The site on this STAS domain-containing protein posed a problem of mixed chemistry. Its mostly helical surface set the nonpolar L78, L82, I105 and V111 among the polar S75, N79, Q86 and T106, so a binder had to cover hydrocarbon without burying polar groups unpaired.

Target sequence: MDASSEDRPRGDVGFRQDGEGPVGVQYAAGGAWVIAARGDLDLTSLPPLDAALTAASAEHSQVILDVSGVTFGDSAFLNLMLRVHQNADLRVARPQPQLRRLLEITGADQVLDVRDDLDAVPRP

Starting nanobody: DVQLVESGGGLVQPGGSLRLSCAASESIAGIDLLAWYRQGPGEQRELVAVIFLDGNAAYADSVKGRFTISRDNAKNMVYLLMSNLRPEDTAVYYCNRLGEGPWGQGTQVTVSS

Computed backbone of the complex, before any changes:
């Protein structure tokens, strides 16, 4: 692990290039697997993110979903996050106002680990 | 506009069981996410359980293994089966569409010796 997330553009083993669509960069950090998500997430756009999260949760006990690029999420995205959380310890990092409001109104922030920053170094 | 009416609450001793019901005024077969919430005295409302259209469910850690959410789309009903009740489960329980609509009156559950 070459220190932290600030050195992520390199071709390190724990790093994957930014793809097309809703899945951004992926990388290992502090014992967790980080996946960046972006754009409007609904039933039609979610399949690539679903695949990435499902794969990550099968290989890692902690997954950090960086949602700072997510401009919209609906019940389909909420369903996906809750399902992944049942299989792995999912942290949802940096929600924008629409998604933050969805998590608060639904109370899903009482079930999911929602954070206002992206901390690549795990703490208890 | 779907109206959701909670019922089935009551007074129960610790260790007891209750089944809450939520009756919808119209079809729920097209509603992806339905949930039970609760609000204890002086507390914020919290998510207890959620059920998706495909039958998958998720629970707050405090109720896992004790509560079961279910839905009957044909009868337009959502249920919460509560087992091994504890005093801290005392609250008004609400049924709601996640992210949607106003809250109903709720149904009071009181767990007391």
């Amino acid at each position: 692990m070459d220190a932290s997330s600030e050195d992520r553009p390199r071709g390190d083993v724990g790093f994957r290039q930014d793809g097309e669509g809703p899945v951004g960069v992926q990388y290992a950090a502090g014992g967790a697997w980080v996946i960046a998500a972006r754009g409007d997430l609904d039933l039609t756009s979610l399949p690539p993110l679903d695949a990435a999260l499902t794969a990550a949760s099968a290989e890692h006990s902690q997954v950090i979903l960086d949602v700072s690029g997510v401009t919209f999420g609906d019940s389909a995205f909420l369903n996906l996050m809750l399902r992944v959380h049942q299989n792995a310890d999912l942290r949802v990092a940096r929600p924008q106002p629409q998604l933050r409001r969805l998590l608060e109104i639904t109370g899903a922030d009482q079930v999911l680990d929602v954070r206002d920053d992206l901390d690549a170094v795990p703490r208890p | 506009d779907v109206q959701l009416v909670e019922s089935g609450g009551g007074l129960v001793q610790p260790g007891g069981s209750l089944r809450l019901s939520c009756a919808a005024s119209e079809s729920i077969a097209g509603i992806d996410l339905l949930a039970w919430y609760r609000q204890g005295p002086g507390e914020q409302r919290e998510l207890v359980a959620v059920i998706f259209l495909d039958g998958n469910a998720a629970y707050a850690d405090s109720v896992k293994g004790r509560f079961t959410i279910s839905r009957d789309n044909a009868k337009n009903m959502v249920y919460l089966l509560m087992s091994n009740l504890r005093p801290e489960d005392t609250a008004v329980y609400y049924c709601n569409r996640l992210g949607e609509g106003p809250w109903g009156q709720g149904t009071q559950v009181t767990v007391s010796s």

All structures and outcomes here were computed, and none came from an experiment. Residues are numbered sequentially along each chain, not by an antibody scheme.

In the starting model, the binder's D32 and L33 met target S75, while its F52, N56 and A58 lay along the target helix from N79 to Q86. Binder Y37, L47 and L98 covered target T106, G107 and V111. Each round mutated the parent sequence, meaning the best design so far.

According to the structural model, D32E with A58Y decreased binding in round 1. Binder D32, in CDR1, had hydrogen-bonded to target S75, and A58, in CDR2, had rested against target L82 and Q86. Both side chains grew, but the variant could not be placed reliably, so neither mutation could be singled out.

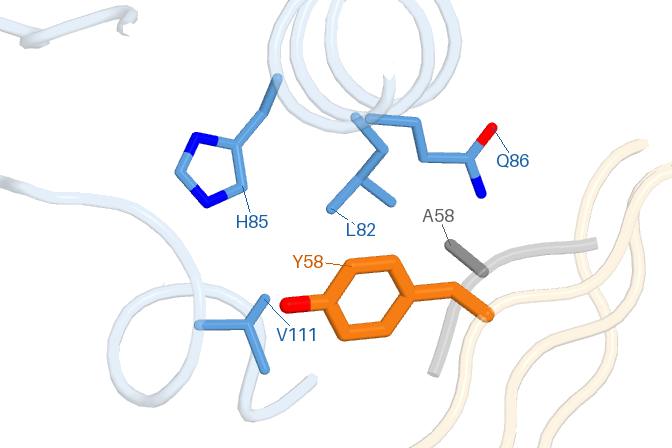
A58Y near target L82, H85, Q86 and V111, with the old side chain gray, the new one orange and target residues blue. Dashes in these pictures mark polar contacts in a single prediction; only those that persist from model to model count as bonds in the text.

With F52L and D54V applied to CDR2 in round 2, predicted binding was reduced. The F52 ring had lain against target N79 and L82, while D54 had no steady partner. Leucine may have covered the helix less fully, although replacing a carboxylate with valine could also have mattered.

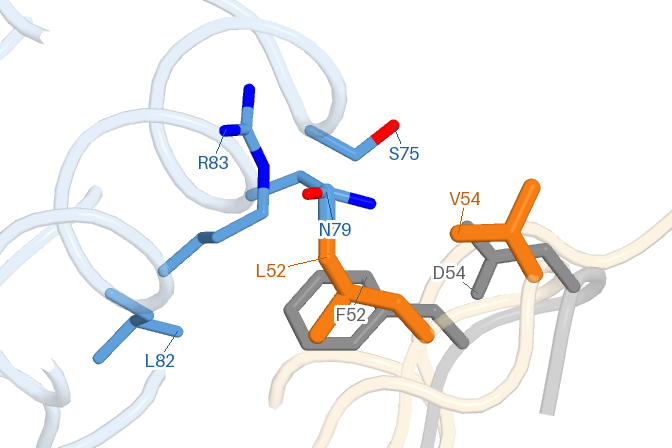
F52L and D54V beside target S75, N79, L82 and R83.

Grafting D32N and A57N onto the parent sequence in round 3 loosened its modelled grip. Asparagine kept the size of D32 but lost its charge, possibly weakening the hydrogen bond to target S75. Binder A57, in CDR2, had only grazed target Q86. No dependable pose emerged, and the starting design remained the parent sequence.

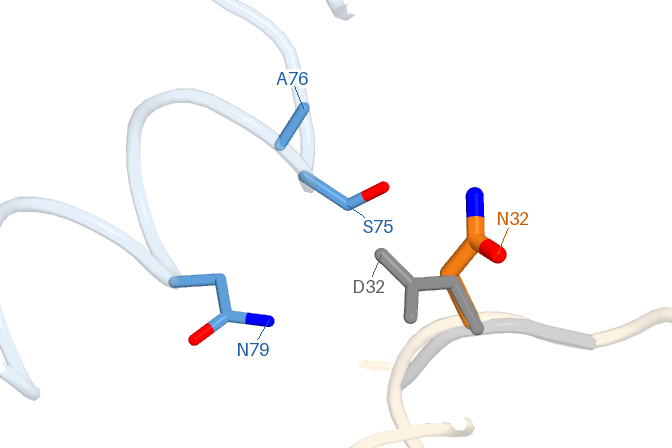
D32N laid onto the earlier design's pose, near target S75, A76 and N79.

In round 4, the model indicated that A58Y with Y59N greatly increased binding. Binder Y58 kept alanine's contacts with target L82 and Q86, added R83 and hydrogen-bonded to N79. Its CDR2 neighbour at position 59 only brushed target V111 before and after, while binder D32 and F52 gained packing against target S75. A ring tipped with a hydroxyl plausibly suited this half-polar patch, but A58Y had also been part of the loss in round 1, and a contribution from Y59N could not be excluded. Both mutations were carried forward.

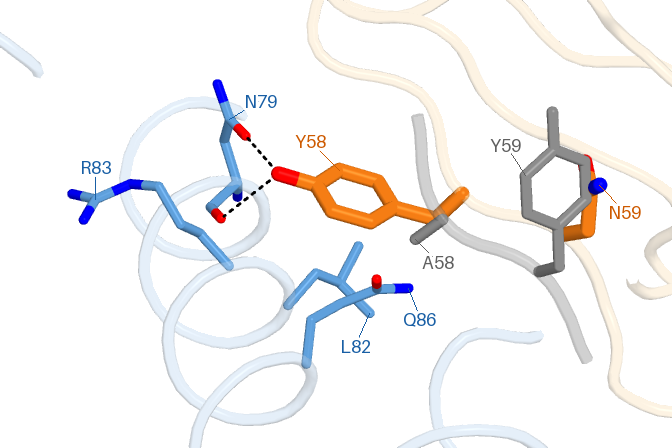
A58Y and Y59N with target N79, L82, R83 and Q86.

With D32E and N56G applied in round 5, binding was expected to fall far below that of the new parent sequence. Glutamate's extra methylene may have pushed the carboxylate past target S75. Binder N56, in CDR2, had only skimmed target N79 and R83, but glycine could have slackened the loop. The model offered no reliable pose to test either idea.

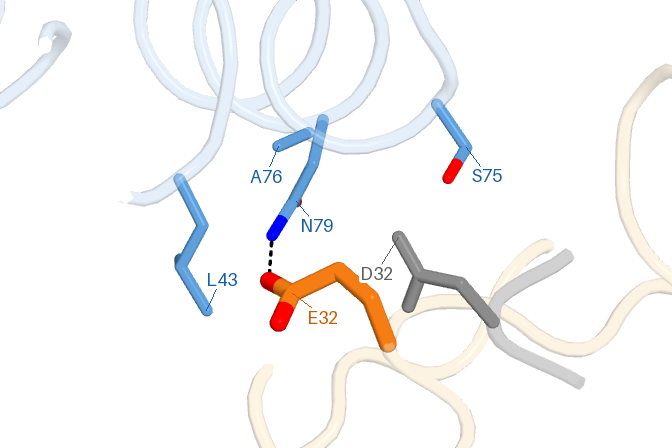
D32E near target L43, S75, A76 and N79.

Adding D32E and L98F to the parent sequence in round 6 sharply loosened its predicted grip. In CDR3, F98 settled against target L78 and T106, where leucine had made only light contacts. However, E32 lost the hydrogen bond to target S75, and binder F52 lost its packing there. Binder Y58 gained target H85 but gave up R83 and its bond to N79. Closer packing in one place seemed to have come with a costly shift across the interface.

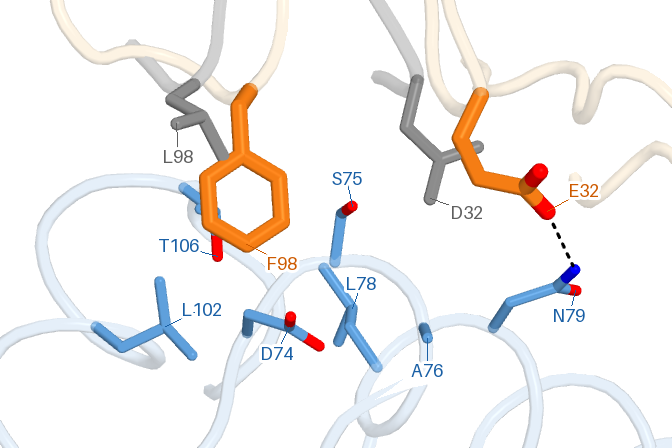
L98F and D32E among target S75, L78, N79, L102 and T106.

According to the model, N56G with L98F greatly decreased binding in round 7. Neither original residue had been closely engaged, with L98 just reaching target S75, L102, I105 and T106. With no trustworthy pose for the variant, these faint contacts did not explain the loss.

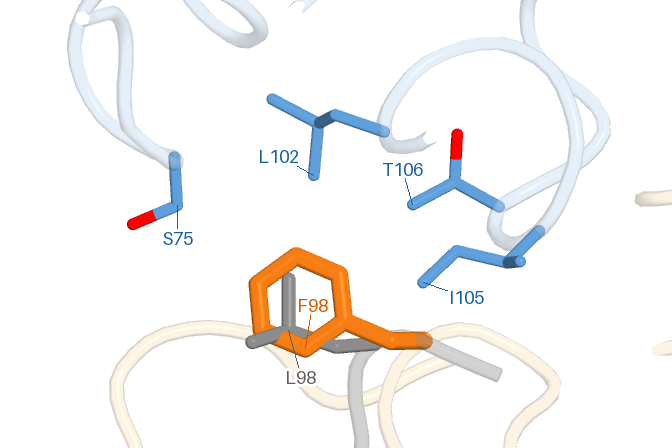
L98F beside target S75, L102, I105 and T106.

With D32F and N56K applied in round 8, computed binding was much reduced. A phenyl ring could not replace the hydrogen bond from D32 to target S75, and lysine may have brought positive charge too near target R83. Both explanations remained inferences, because the complex was not modelled with confidence.

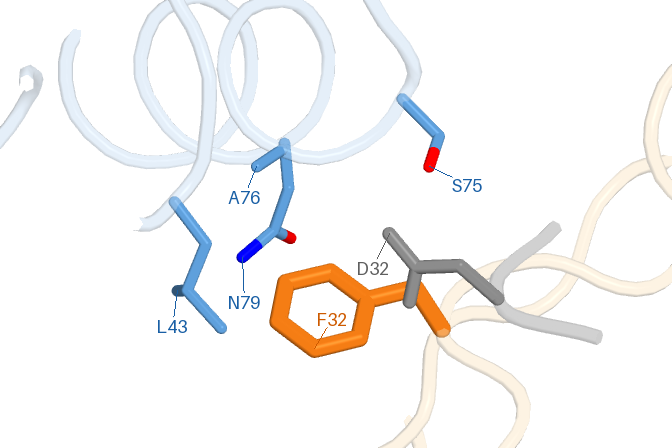
D32F near target L43, S75, A76 and N79.

Grafting D32H and Y58T onto the parent sequence in round 9 severely weakened its modelled hold, leaving its position uncertain. Histidine put a bulkier, mostly neutral ring in place of the carboxylate at target S75. Threonine kept a hydroxyl but probably lacked tyrosine's reach to target N79 and its coverage of L82, R83 and Q86.

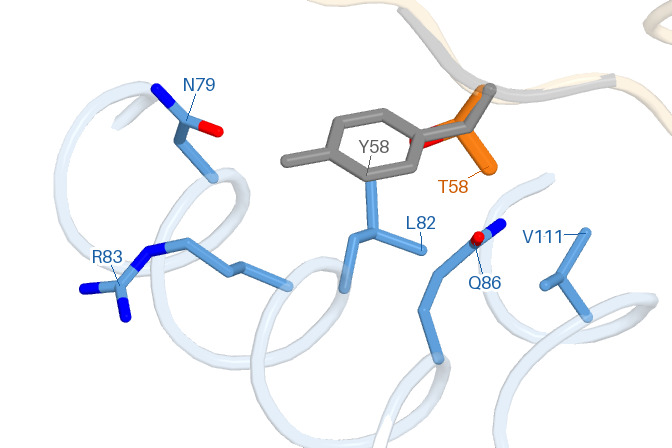
Y58T laid onto the earlier design's pose, with target N79, L82, R83 and Q86.

In round 10, the model predicted that F52L with N56G would greatly decrease binding. In the parent sequence, F52 spanned target S75, L78, N79 and L82, whereas N56 was peripheral. Losing the broad aromatic face was the likelier cause, though the mutations were not separated and no firm pose resulted.

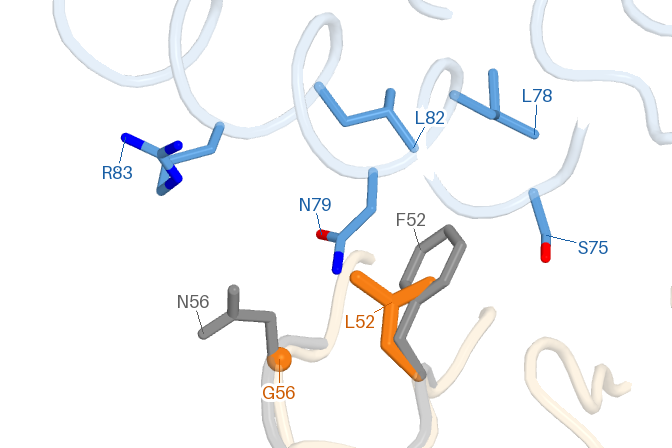
F52L and N56G laid onto the earlier design's pose, near target S75, L78, N79, L82 and R83.

With D32E and F52L applied in round 11, predicted binding dropped steeply. Both original side chains had converged on target S75, so lengthening one and shrinking the other may have undone the fit around that serine. The variant had no convincing bound arrangement.

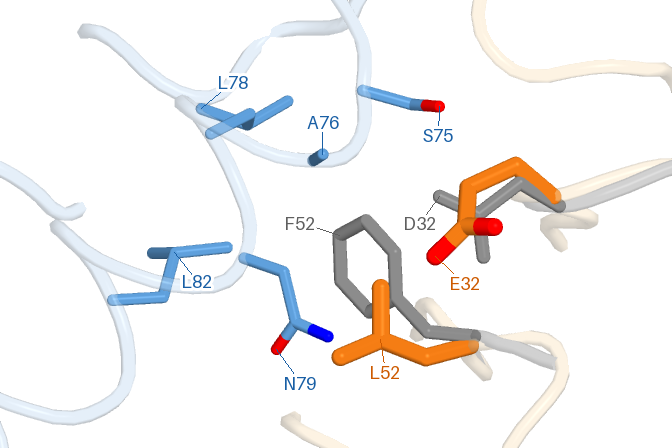
F52L and D32E laid onto the earlier design's pose, beside target S75, A76, L78, N79 and L82.

Introducing F52L and L98F in round 12 greatly loosened the parent sequence's computed grip. The pair in effect moved an aromatic ring from CDR2, where it had covered target L78 and L82, to CDR3. No reliable pose followed, suggesting that the location of nonpolar bulk mattered more than its total amount.

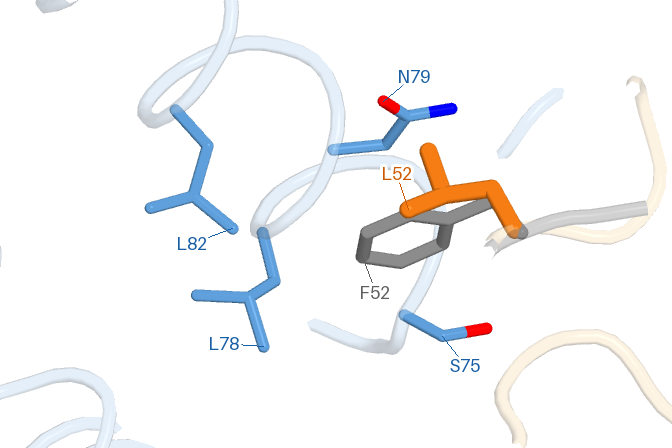
F52L laid onto the earlier design's pose, with target S75, L78, N79 and L82.

According to the structural model, D32V with D54S greatly decreased binding in round 13. In this parent sequence, D54 hydrogen-bonded to target N79, as D32 did to target S75. Valine's side chain could form no such bond and serine may have fallen short, although the variant's placement was too uncertain to show this.

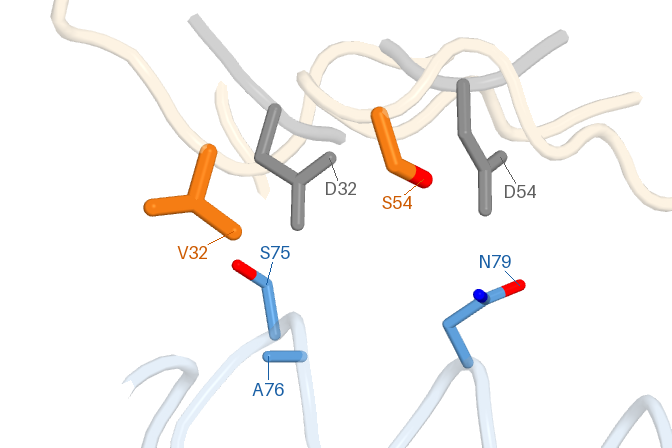
D32V and D54S near target S75, A76 and N79.

With V50W and Y58K applied in round 14, binding was expected to be far weaker. Binder V50, in CDR2, had only brushed target L82, but there may have been too little room for tryptophan. Lysine removed the Y58 ring and hydroxyl and could have been repelled by target R83. The model found no dependable complex.

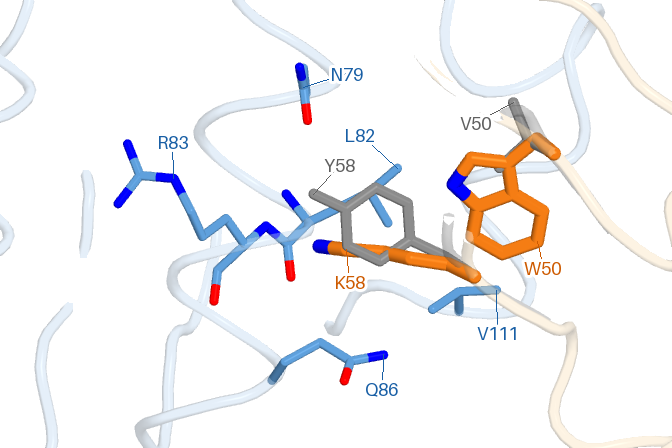
Y58K and V50W laid onto the earlier design's pose, among target N79, L82, R83, Q86 and V111.

Grafting L33Y and F52T onto the parent sequence in round 15 sharply loosened its predicted grip. Binder L33, in CDR1, had sat against target S75, where tyrosine may have been too large. Threonine at position 52 could hardly have matched the ring's coverage of the target helix. Without a credible pose, the two effects could not be told apart.

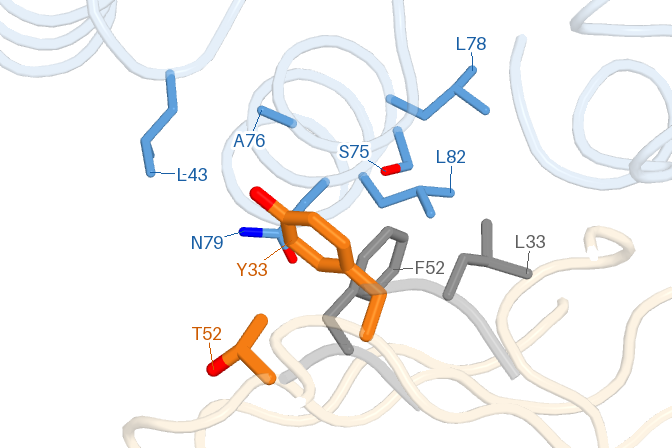
F52T and L33Y beside target S75, L78, N79 and L82.

In round 16, the model indicated that N56S with G99K greatly increased binding. In CDR3, G99 had scarcely reached target I105, whereas K99 formed a backbone-to-backbone hydrogen bond with it and lay against target G107. Binder L33 gained packing on target T106, as did binder L98 on target I105, and framework L47 gained a backbone hydrogen bond to target Q110. Binder S56 only skimmed target N79. Replacing a flexible glycine may have steadied CDR3 for main-chain pairing, with no evident role for lysine's charge, but neither mutation was tested alone. Both were kept.

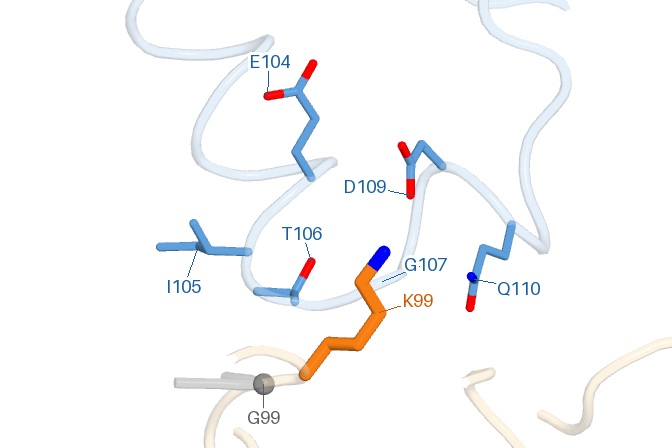
G99K with the old binder laid onto the new pose, near target I105, T106, G107 and Q110.

The best design overall came from round 16 and carried N56S, A58Y, Y59N and G99K. It was predicted to bind far better than the starting nanobody, and its interface was modelled with confidence.

Final sequence: DVQLVESGGGLVQPGGSLRLSCAASESIAGIDLLAWYRQGPGEQRELVAVIFLDGSAYNADSVKGRFTISRDNAKNMVYLLMSNLRPEDTAVYYCNRLKEGPWGQGTQVTVSS

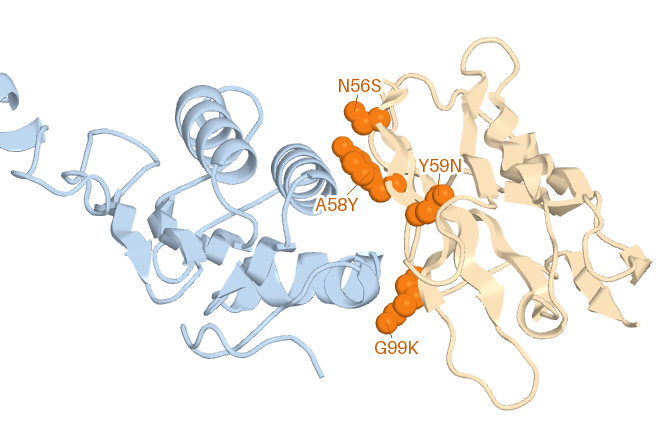
The whole final complex, with the target pale blue, the binder pale orange and the side chains that differ from the start as orange spheres.

Along the target helix from S75 to Q86, the predictions favored aromatic rings accompanied by short acidic side chains. Binder F52 covered target S75, L78, N79 and L82, while Y58 lay across target L82, R83 and Q86 and hydrogen-bonded to the side chain and backbone of N79. Binder D32 and D54 supplied hydrogen bonds to target S75 and N79, respectively.

Around target I105 to Q110, the predictions favored backbone hydrogen bonds supported by close packing. Binder K99 paired with target I105, framework Y37 bonded to the backbone of target T106, and framework R45 and L47 engaged target Q110. Binder leucines 33, 47 and 98 rested against target T106, G107 and I105, respectively, with binder E100 also against I105.

The predictions argued against replacing binder D32, shrinking F52, or trading Y58 for threonine or lysine. Variants with glycine at binder position 56, a substitution at 54, or a large ring at 33, 50 or 98 also fared worse. Because every mutation came paired with another, these cautions were firmest for D32 and F52, where losses recurred with different replacements and partners.